# Side-chain swaps in a minibinder against a Methanothrix ferredoxin-type protein

A binding site that mixes methionines and other nonpolar groups with lysines and arginines poses a chemical problem: covering oily surface is favorable, but taking water away from charged groups is costly. The 4Fe-4S ferredoxin-type domain-containing protein from Methanothrix presented such a site, spread over helices and loops, to a 74-residue minibinder. Nothing here was measured; the structures were predicted, and every outcome was inferred from them.

Target sequence: MLKKSASLAAWAMMANMPLRLKAEVAIKMLLAGSDEQKRREIMHGVGERRRLTVPRDKIQWHPSIDQKACKRCKICLNFCPKGVYSEESDGSIAVTHPHECVMLCTGCEGRCPEGAISFPDRRDFYKYIYYV

Starting binder: SLKEKLHKIIDKIADKIMYKKYKKYKKNLEENKNKPPEPPGLSPPVEVELEYAFFAAFVEQVVKILKAIVDKLQ

A model of the two together, with the target as the first chain:
């Protein structure tokens, strides 16, 4: 059921959005039409209005490393601009600053050649986000 | 009945539109999944998901309006 699956994701993403913001975004998207760059700029602006319902350190959004699969290549450590990862004295890679991970970011997941990085389900975390 | 046939036509058109959009959305999501975050905004894959969410909600509202109009026909 493609339509129902998309609708569930849509509701989760929009659950804490006020009606005035939804209307503003809908009007802007209509005016943007097929201009993909303008549509992306609109969504970026929505992101700037994002707020958290609780302090960031109360939210467990961060990567997990399967240490059995990890080959210690440091690709994730060198990729992440937020300093989430560190190298331990034994050469292993650890998530040492999990709360520096940007909420809902999964950018490092696909960069791991061994598939050792995983994230929680994003849908479980939309409850922590609201928009002004 | 005519109302039932029009409802099915509306649903068929909406499903075709949503199928095309969903395929483009999956492609866009794959293309952006490995990009770094750009605070204070959302990360690129989340922005792609949000754009799709708005489109799906918009189509759903248009369908509801069209069906309501059809229901008022004699």
């Amino acid at each position: 059921m493609l339509k129902k699956s998309a609708s569930l994701a849509a509701w989760a993403m929009m659950a804490n959005m006020p009606l005035r913001l939804k209307a503003e975004v809908a009007i802007k998207m209509l005016l943007a039409g097929s201009d993909e760059q303008k549509r992306r700029e609109i969504m970026h602006g929505v992101g700037e209005r994002r707020r958290l319902t609780v302090p960031r350190d109360k939210i467990q959004w961060h990567p997990s490393i399967d240490q059995k699969a990890c080959k210690r290549c440091k690709i994730c450590l060198n990729f992440c601009p937020k300093g989430v990862y560190s190298e331990e004295s034994d050469g292993s890679i650890a998530v040492t600053h999990p709360h520096e991970c940007v909420m809902l970011c999964t950018g490092c997941e696909g960069r791991c050649p061994e598939g050792a990085i995983s994230f929680p389900d994003r849908r479980d975390f939309y409850k922590y986000i609201y928009y002004v | 009945s005519l109302k039932e046939k029009l409802h099915k036509i509306i649903d068929k058109i909406a499903d075709k539109i949503m199928y095309k959009k969903y395929k483009k959305y999956k492609k866009n999501l794959e293309e952006n999944k490995n990009k770094p975050p750009e605070p204070p905004g959302l990360s690129p894959p989340v922005e792609v998901e949000l754009e799709y969410a708005f489109f799906a909600a918009f189509v759903e509202q248009v369908v509801k309006i069209l069906k309501a109009i059809v229901d008022k026909l004699q």

The binder comprised two helices joined by a proline-rich loop. Each mutant was made from, and compared with, the best design up to that point, called the template. Swaps always refer to binder positions.

## 1. K21→Y

The swap K21→Y, in the first helix, ranked lower than the starting design. The lysine had sat near target R39, placing like charges together. Tyrosine removed that pairing, yet the mutant could not be placed reliably on the target, so no new contacts were available to explain the decline.

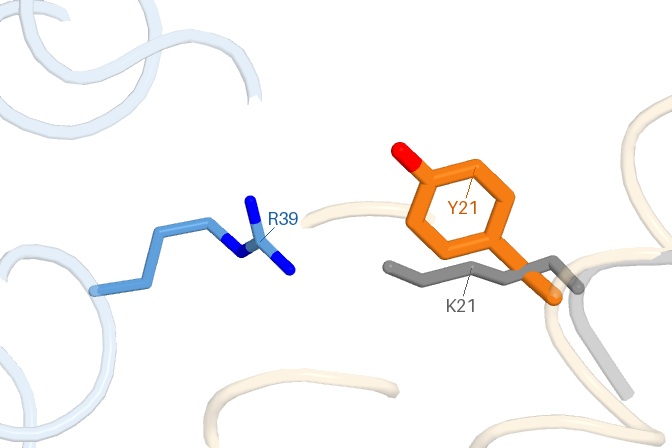
K21→Y overlaid on the template's pose near target R39, with the old side chain in gray, the new one in orange and the target residue in blue. The close-ups each come from a single predicted structure, whose polar contacts are dashed; the text follows the consensus of the predictions, so the two can differ.

## 2. L50→K

With L50→K in the second helix, the design ranked far lower. Leucine had rested against target M13, M43 and V46, and the lysine mutant had no dependable binding geometry. The likely cause was the cost of putting a charged amine among nonpolar side chains that could not replace its water.

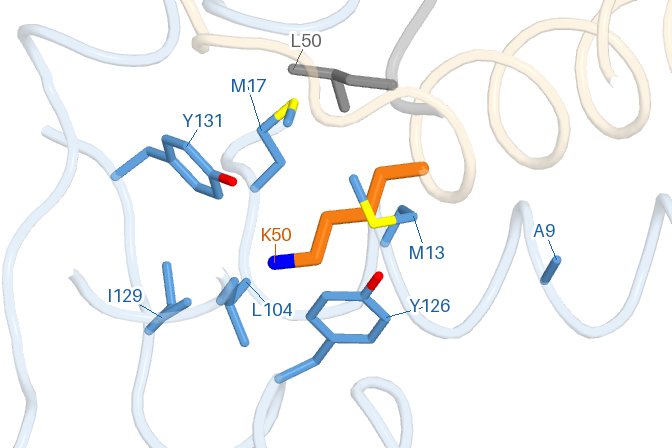
L50→K superimposed on the template's pose, with target residues including M13, M17, L104 and Y131.

## 3. K21→D

Reversing a first-helix charge with K21→D lowered the ranking. Aspartate might have been expected to attract target R39 where lysine had opposed it, but the predicted complex was uncertain. Simple charge matching did not account for this result.

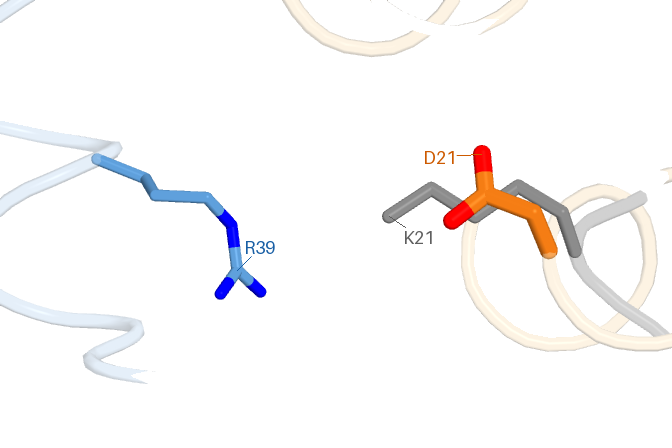
K21→D laid onto the template's pose beside target R39.

## 4. E47→V and F58→L

The second-helix pair E47→V and F58→L ranked about level with the template and was not retained. Valine kept the glutamate's contact with target M43 but could not form its hydrogen bond to target H44. Leucine, like phenylalanine, lay against target L30.

Elsewhere, binder P40 gained contact with target G47, binder E51 lost contact with target M43, and the salt bridge from binder D15 to target K3 disappeared. Neither the hydrogen bond at position 47 nor the ring at 58 appeared essential in this combination.

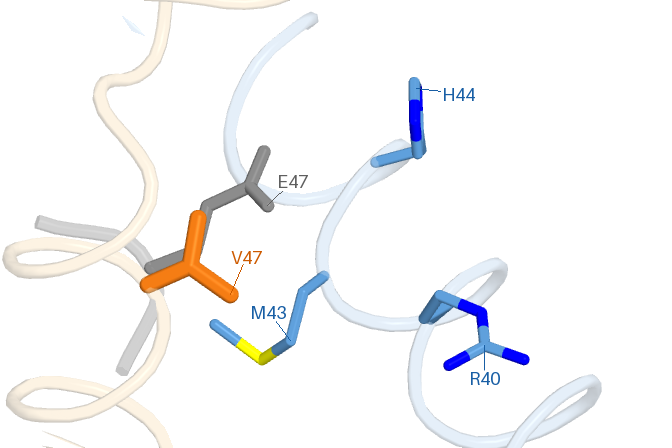
E47→V with target R40, M43 and H44.

## 5. P44→D

The mutant carrying P44→D, at the start of the second helix, ranked lower. Proline had made no lasting contact with the target, and with aspartate the binder's placement became doubtful. Proline restricts the backbone and may have helped shape the junction between loop and helix, although the contacts offered no explanation.

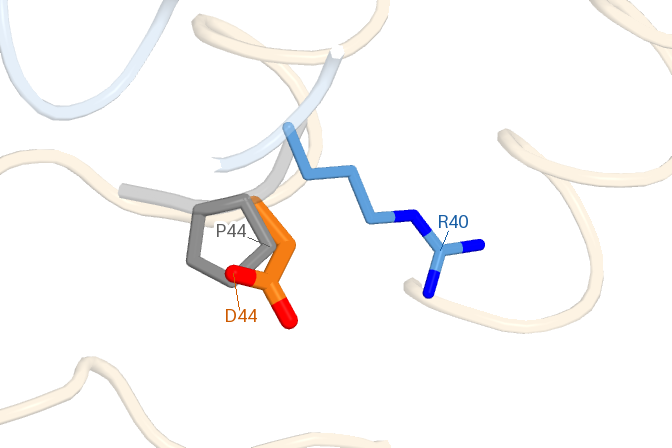
P44→D shown with target R40.

## 6. E38→D and A53→I

Together, E38→D in the loop and A53→I in the second helix ranked lower. The glutamate had only grazed target H44, whereas the alanine had nestled against target A10, M13 and M14. No trustworthy arrangement emerged for the mutant. A bulky, branched isoleucine could have crowded a space suited to a methyl group, but the effects of the two swaps were not separated.

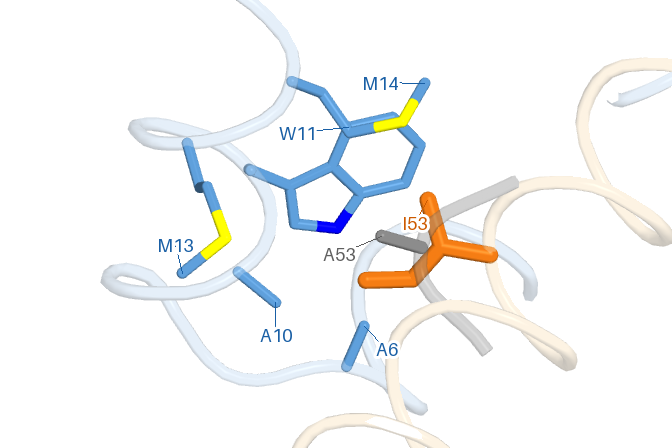
A53→I among target A6, A10, W11, M13 and M14.

## 7. E49→F

A lower ranking followed E49→F in the second helix. Glutamate had formed a salt bridge with target R122 and a hydrogen bond with target Y126. Phenylalanine could supply neither, and the mutant lacked a well-defined position on the target. This part of the site plausibly needed a polar partner more than added nonpolar surface.

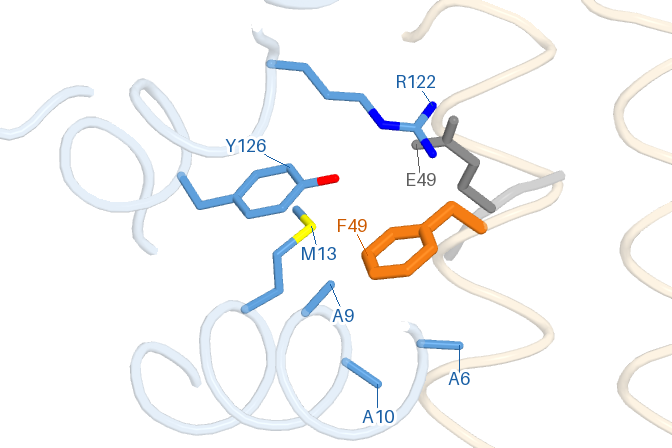
E49→F with nearby target residues, including M13, R122 and Y126.

## 8. E51→Q and A57→W

Combining E51→Q and A57→W in the second helix gave a mutant that ranked higher and became the template. Alanine had scarcely reached target M14, while tryptophan spread across target W11, M14, L19, K22, A23 and A26. Glutamine preserved the glutamate's packing against target M29 and M43, and met target R39 with a hydrogen bond in place of a salt bridge.

Binder Y22, A56 and F58 also gained contacts with target S5, W11 and A26, respectively. Binder D15 lost its salt bridge to target K3, and binder L50 its contact with target M43. The broad indole ring probably helped by covering a largely nonpolar patch that alanine had left open, though neither swap was tested alone.

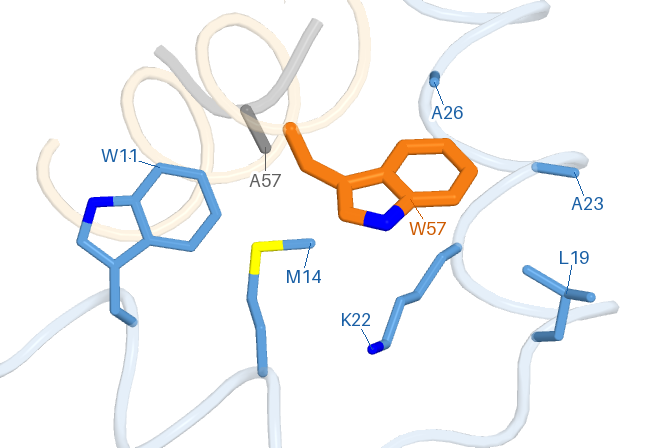
A57→W with target W11, M14, L19, K22, A23 and A26.

## 9. K35→Y and P36→V

The adjacent loop swaps K35→Y and P36→V ranked lower than the new template. Position 35 remained peripheral, brushing target F79 and G107 as lysine and target R40 and G107 as tyrosine. Valine maintained the proline's contacts with target F79 and P81, but neighboring binder P37 lost its own with target P81 and V102.

A new backbone hydrogen bond from binder P40 to target R50 and renewed contact between binder L50 and target M43 did not compensate. The paired swaps may have changed how the loop was seated.

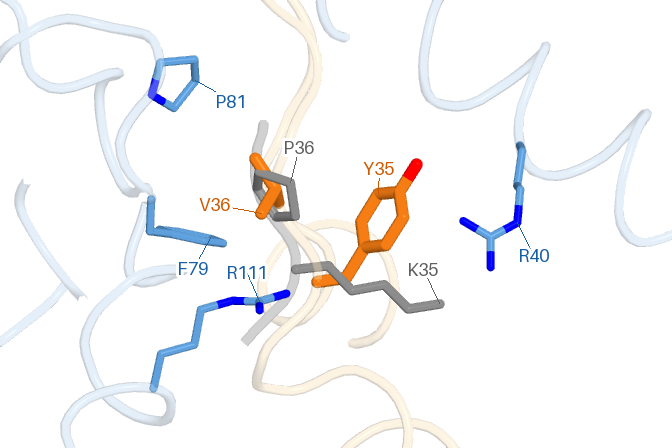
K35→Y and P36→V with target R40, F79, P81 and R111.

## 10. H7→F and L42→I

The ranking was essentially unchanged by H7→F and L42→I, so the template stayed as it was. Position 7, in the first helix, had no consistent target contact with either side chain. In the loop, leucine had met target G47 and R50, whereas isoleucine met only G47. Binder L50 regained target M43, so small gains and losses may have balanced.

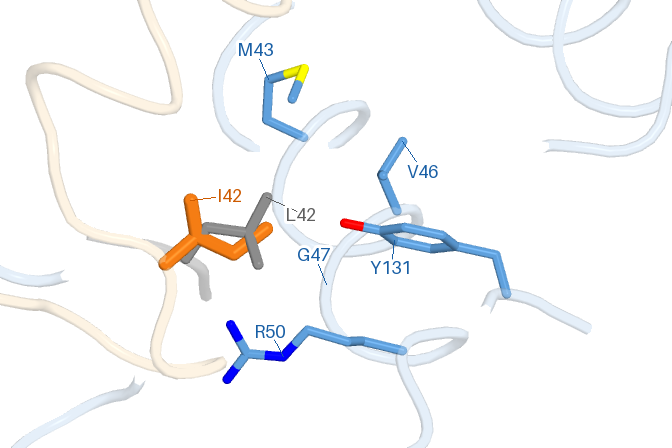
L42→I with target M43, V46, G47, R50 and Y131.

## 11. Y19→E

Y19→E, in the first helix, ranked on a par with the template and was not carried forward. Although the tyrosine had touched target L2 in the starting design, it had no persistent partner in this template, and neither did glutamate. Binder Y22 lost contact with target S5. Lying outside the interface probably let position 19 tolerate the new charge.

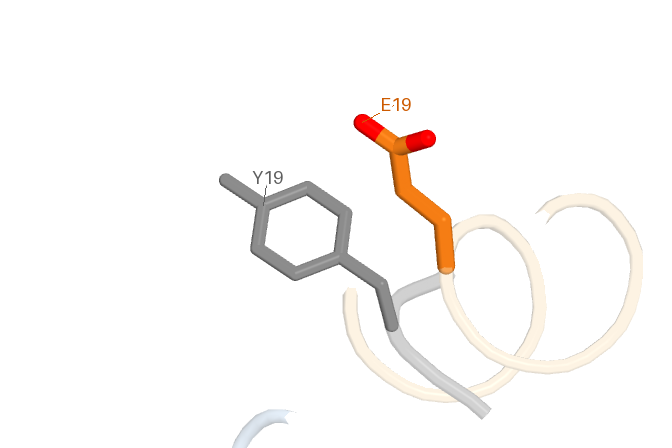
Y19→E, with no target residue near enough to be drawn.

## 12. P36→F and L50→V

Pairing P36→F in the loop with L50→V in the second helix produced a lower-ranking mutant. Phenylalanine retained the proline's partners, target F79 and P81, and added target K82, V102 and C105. Valine contacted target M13 and M43, where leucine in this template had contacted only M13.

Around them, binder L42 exchanged target G47 for target M13 and L104, and binder P40 gained a backbone hydrogen bond to target R50. Binder P37 and E47 lost target P81 and M43, respectively. Wider contact at the swapped positions thus came with a rearranged interface, which may have fitted less well overall. Neither swap could be singled out.

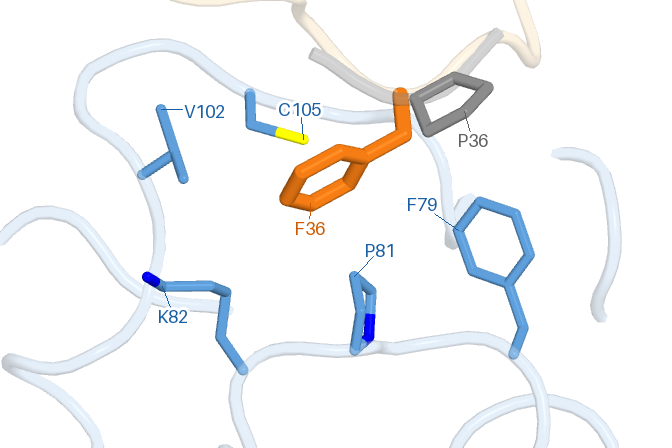
P36→F with target F79, P81, K82, V102 and C105.

## 13. L42→P and F54→D

The mutant with L42→P and F54→D ranked far lower. In the second helix, phenylalanine had been surrounded by target M14, M17, K22, V25 and M43, while the loop leucine had leaned on target G47 and R50. The prediction no longer settled on a credible complex. Replacing a large ring with a short carboxylate in mostly oily surroundings was probably costly, though proline might also have distorted the loop.

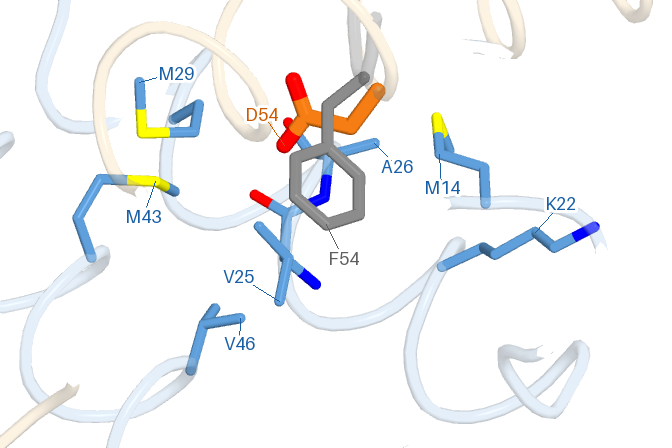
F54→D overlaid on the template's pose, with target residues including M14, K22, V25 and M43.

## 14. K21→Y

On the template containing Q51 and W57, K21→Y left the ranking about the same and was not kept. Tyrosine replaced the like-charge pairing with target R39 by a hydrogen bond, an apparently favorable exchange that brought no clear benefit. The same swap had ranked lower in the starting design, so its effect depended on the background. Perhaps the more extensive second-helix interface made the binder less sensitive here.

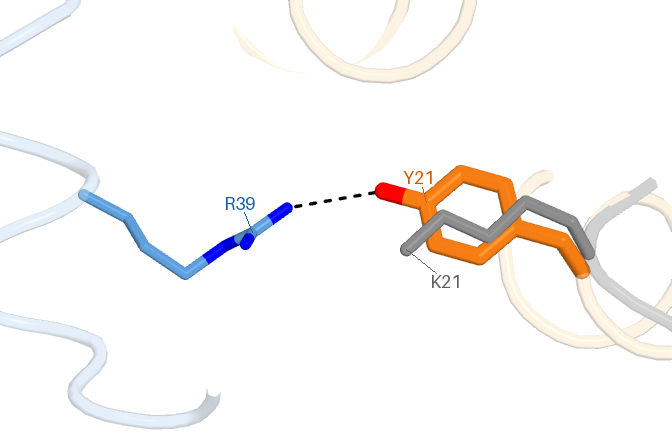
K21→Y next to target R39.

## 15. L42→V and L50→K

L42→V in the loop, combined with L50→K in the second helix, ranked far below the template. Binder L42 had contacted target G47 and R50, and binder L50 had contacted target M13. Where the mutant would sit could not be established. The valine's share was unknown, but L50→K alone had already caused a large drop, suggesting that charge remained poorly tolerated beside the target's methionines.

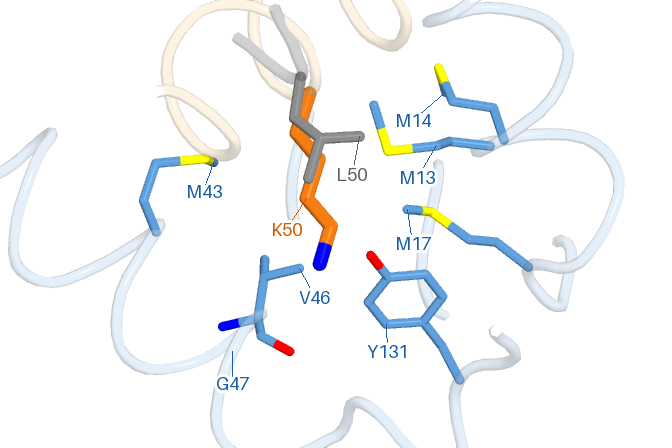
L50→K superimposed on the template's pose, with target residues including M13, M14, M17, M43 and V46.

## 16. P45→K

The single swap P45→K, near the start of the second helix, ranked higher and was carried forward. Proline had made only glancing contact with target T106 and R122. Lysine put a positive charge near that same arginine, which would ordinarily be unfavorable, so its own contacts did not explain the gain. Binder E49 newly contacted target M13, raising the possibility that replacing proline let the helix sit differently.

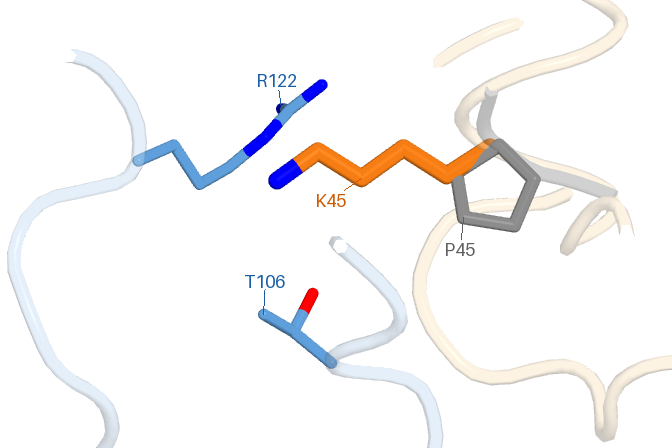
P45→K with target T106 and R122.

## 17. P40→G and E47→S

With P40→G in the loop and E47→S in the second helix, the mutant ranked higher and replaced the template. Both residues became smaller. Proline had lain against target H44, G47 and E48, while glycine merely skimmed H44 and G47. Serine kept only a trace of the glutamate's contact with target M43.

Meanwhile, binder V46 gained contact with target L104, and binder L50 with target M43. Less bulk or a more flexible loop may have let these nonpolar neighbors settle closer, but the gain could be assigned only to the pair.

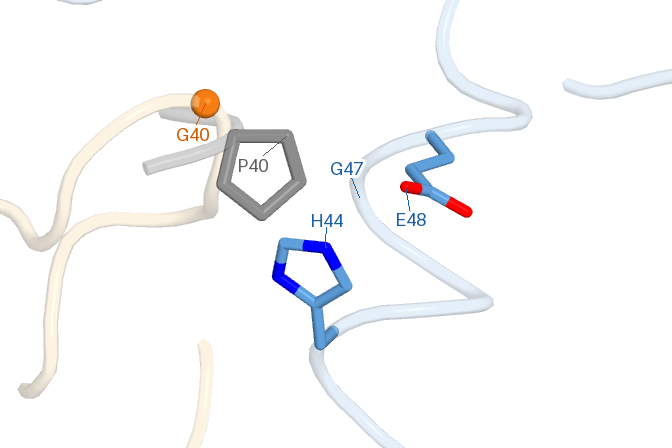
P40→G with target H44, G47 and E48.

## The resulting design

Mutant 17 was the best design overall and ranked far higher than the start, with a confidently predicted interface. It carried P40→G, P45→K, E47→S, E51→Q and A57→W.

Final binder: SLKEKLHKIIDKIADKIMYKKYKKYKKNLEENKNKPPEPGGLSPKVSVELQYAFFAWFVEQVVKILKAIVDKLQ

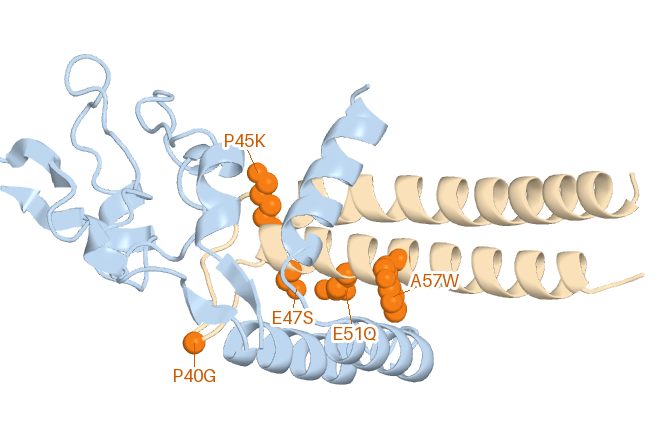
The whole final complex, with the target in pale blue, the binder in pale orange and the side chains that differ from the start as orange spheres.

## What the predictions favored at this site

The predictions favored a nonpolar face on the binder's second helix, matched in size to the target's methionine-rich surface. Binder L50 met target M13, M17 and M43, the small binder A53 fitted against target A10 and M14, and the rings of binder F54 and W57 covered the region around target M14 and K22. Binder F55 and F58 extended this face to target L30, with leucine tolerated at 58 in a paired swap.

Beside that face, the favored designs supplied polar partners for arginines: an acidic binder E49 for target R122 and a hydrogen-bonding binder Q51 for target R39. In the loop, they kept binder P36 and P37 against the patch formed by target F79, P81, V102 and C105, and an aliphatic residue at binder position 42. They also had small residues at 40 and 47, tested together, and lysine rather than proline at 45.

The predictions argued most strongly against lysine at binder position 50 and against aspartate at 54 combined with proline at 42. They also disfavored phenylalanine at 49, aspartate at 21 or 44, and the pairs that enlarged binder A53 or replaced binder P36. Neither adding local contacts nor removing an apparent charge repulsion was enough, by itself, to ensure better predicted binding.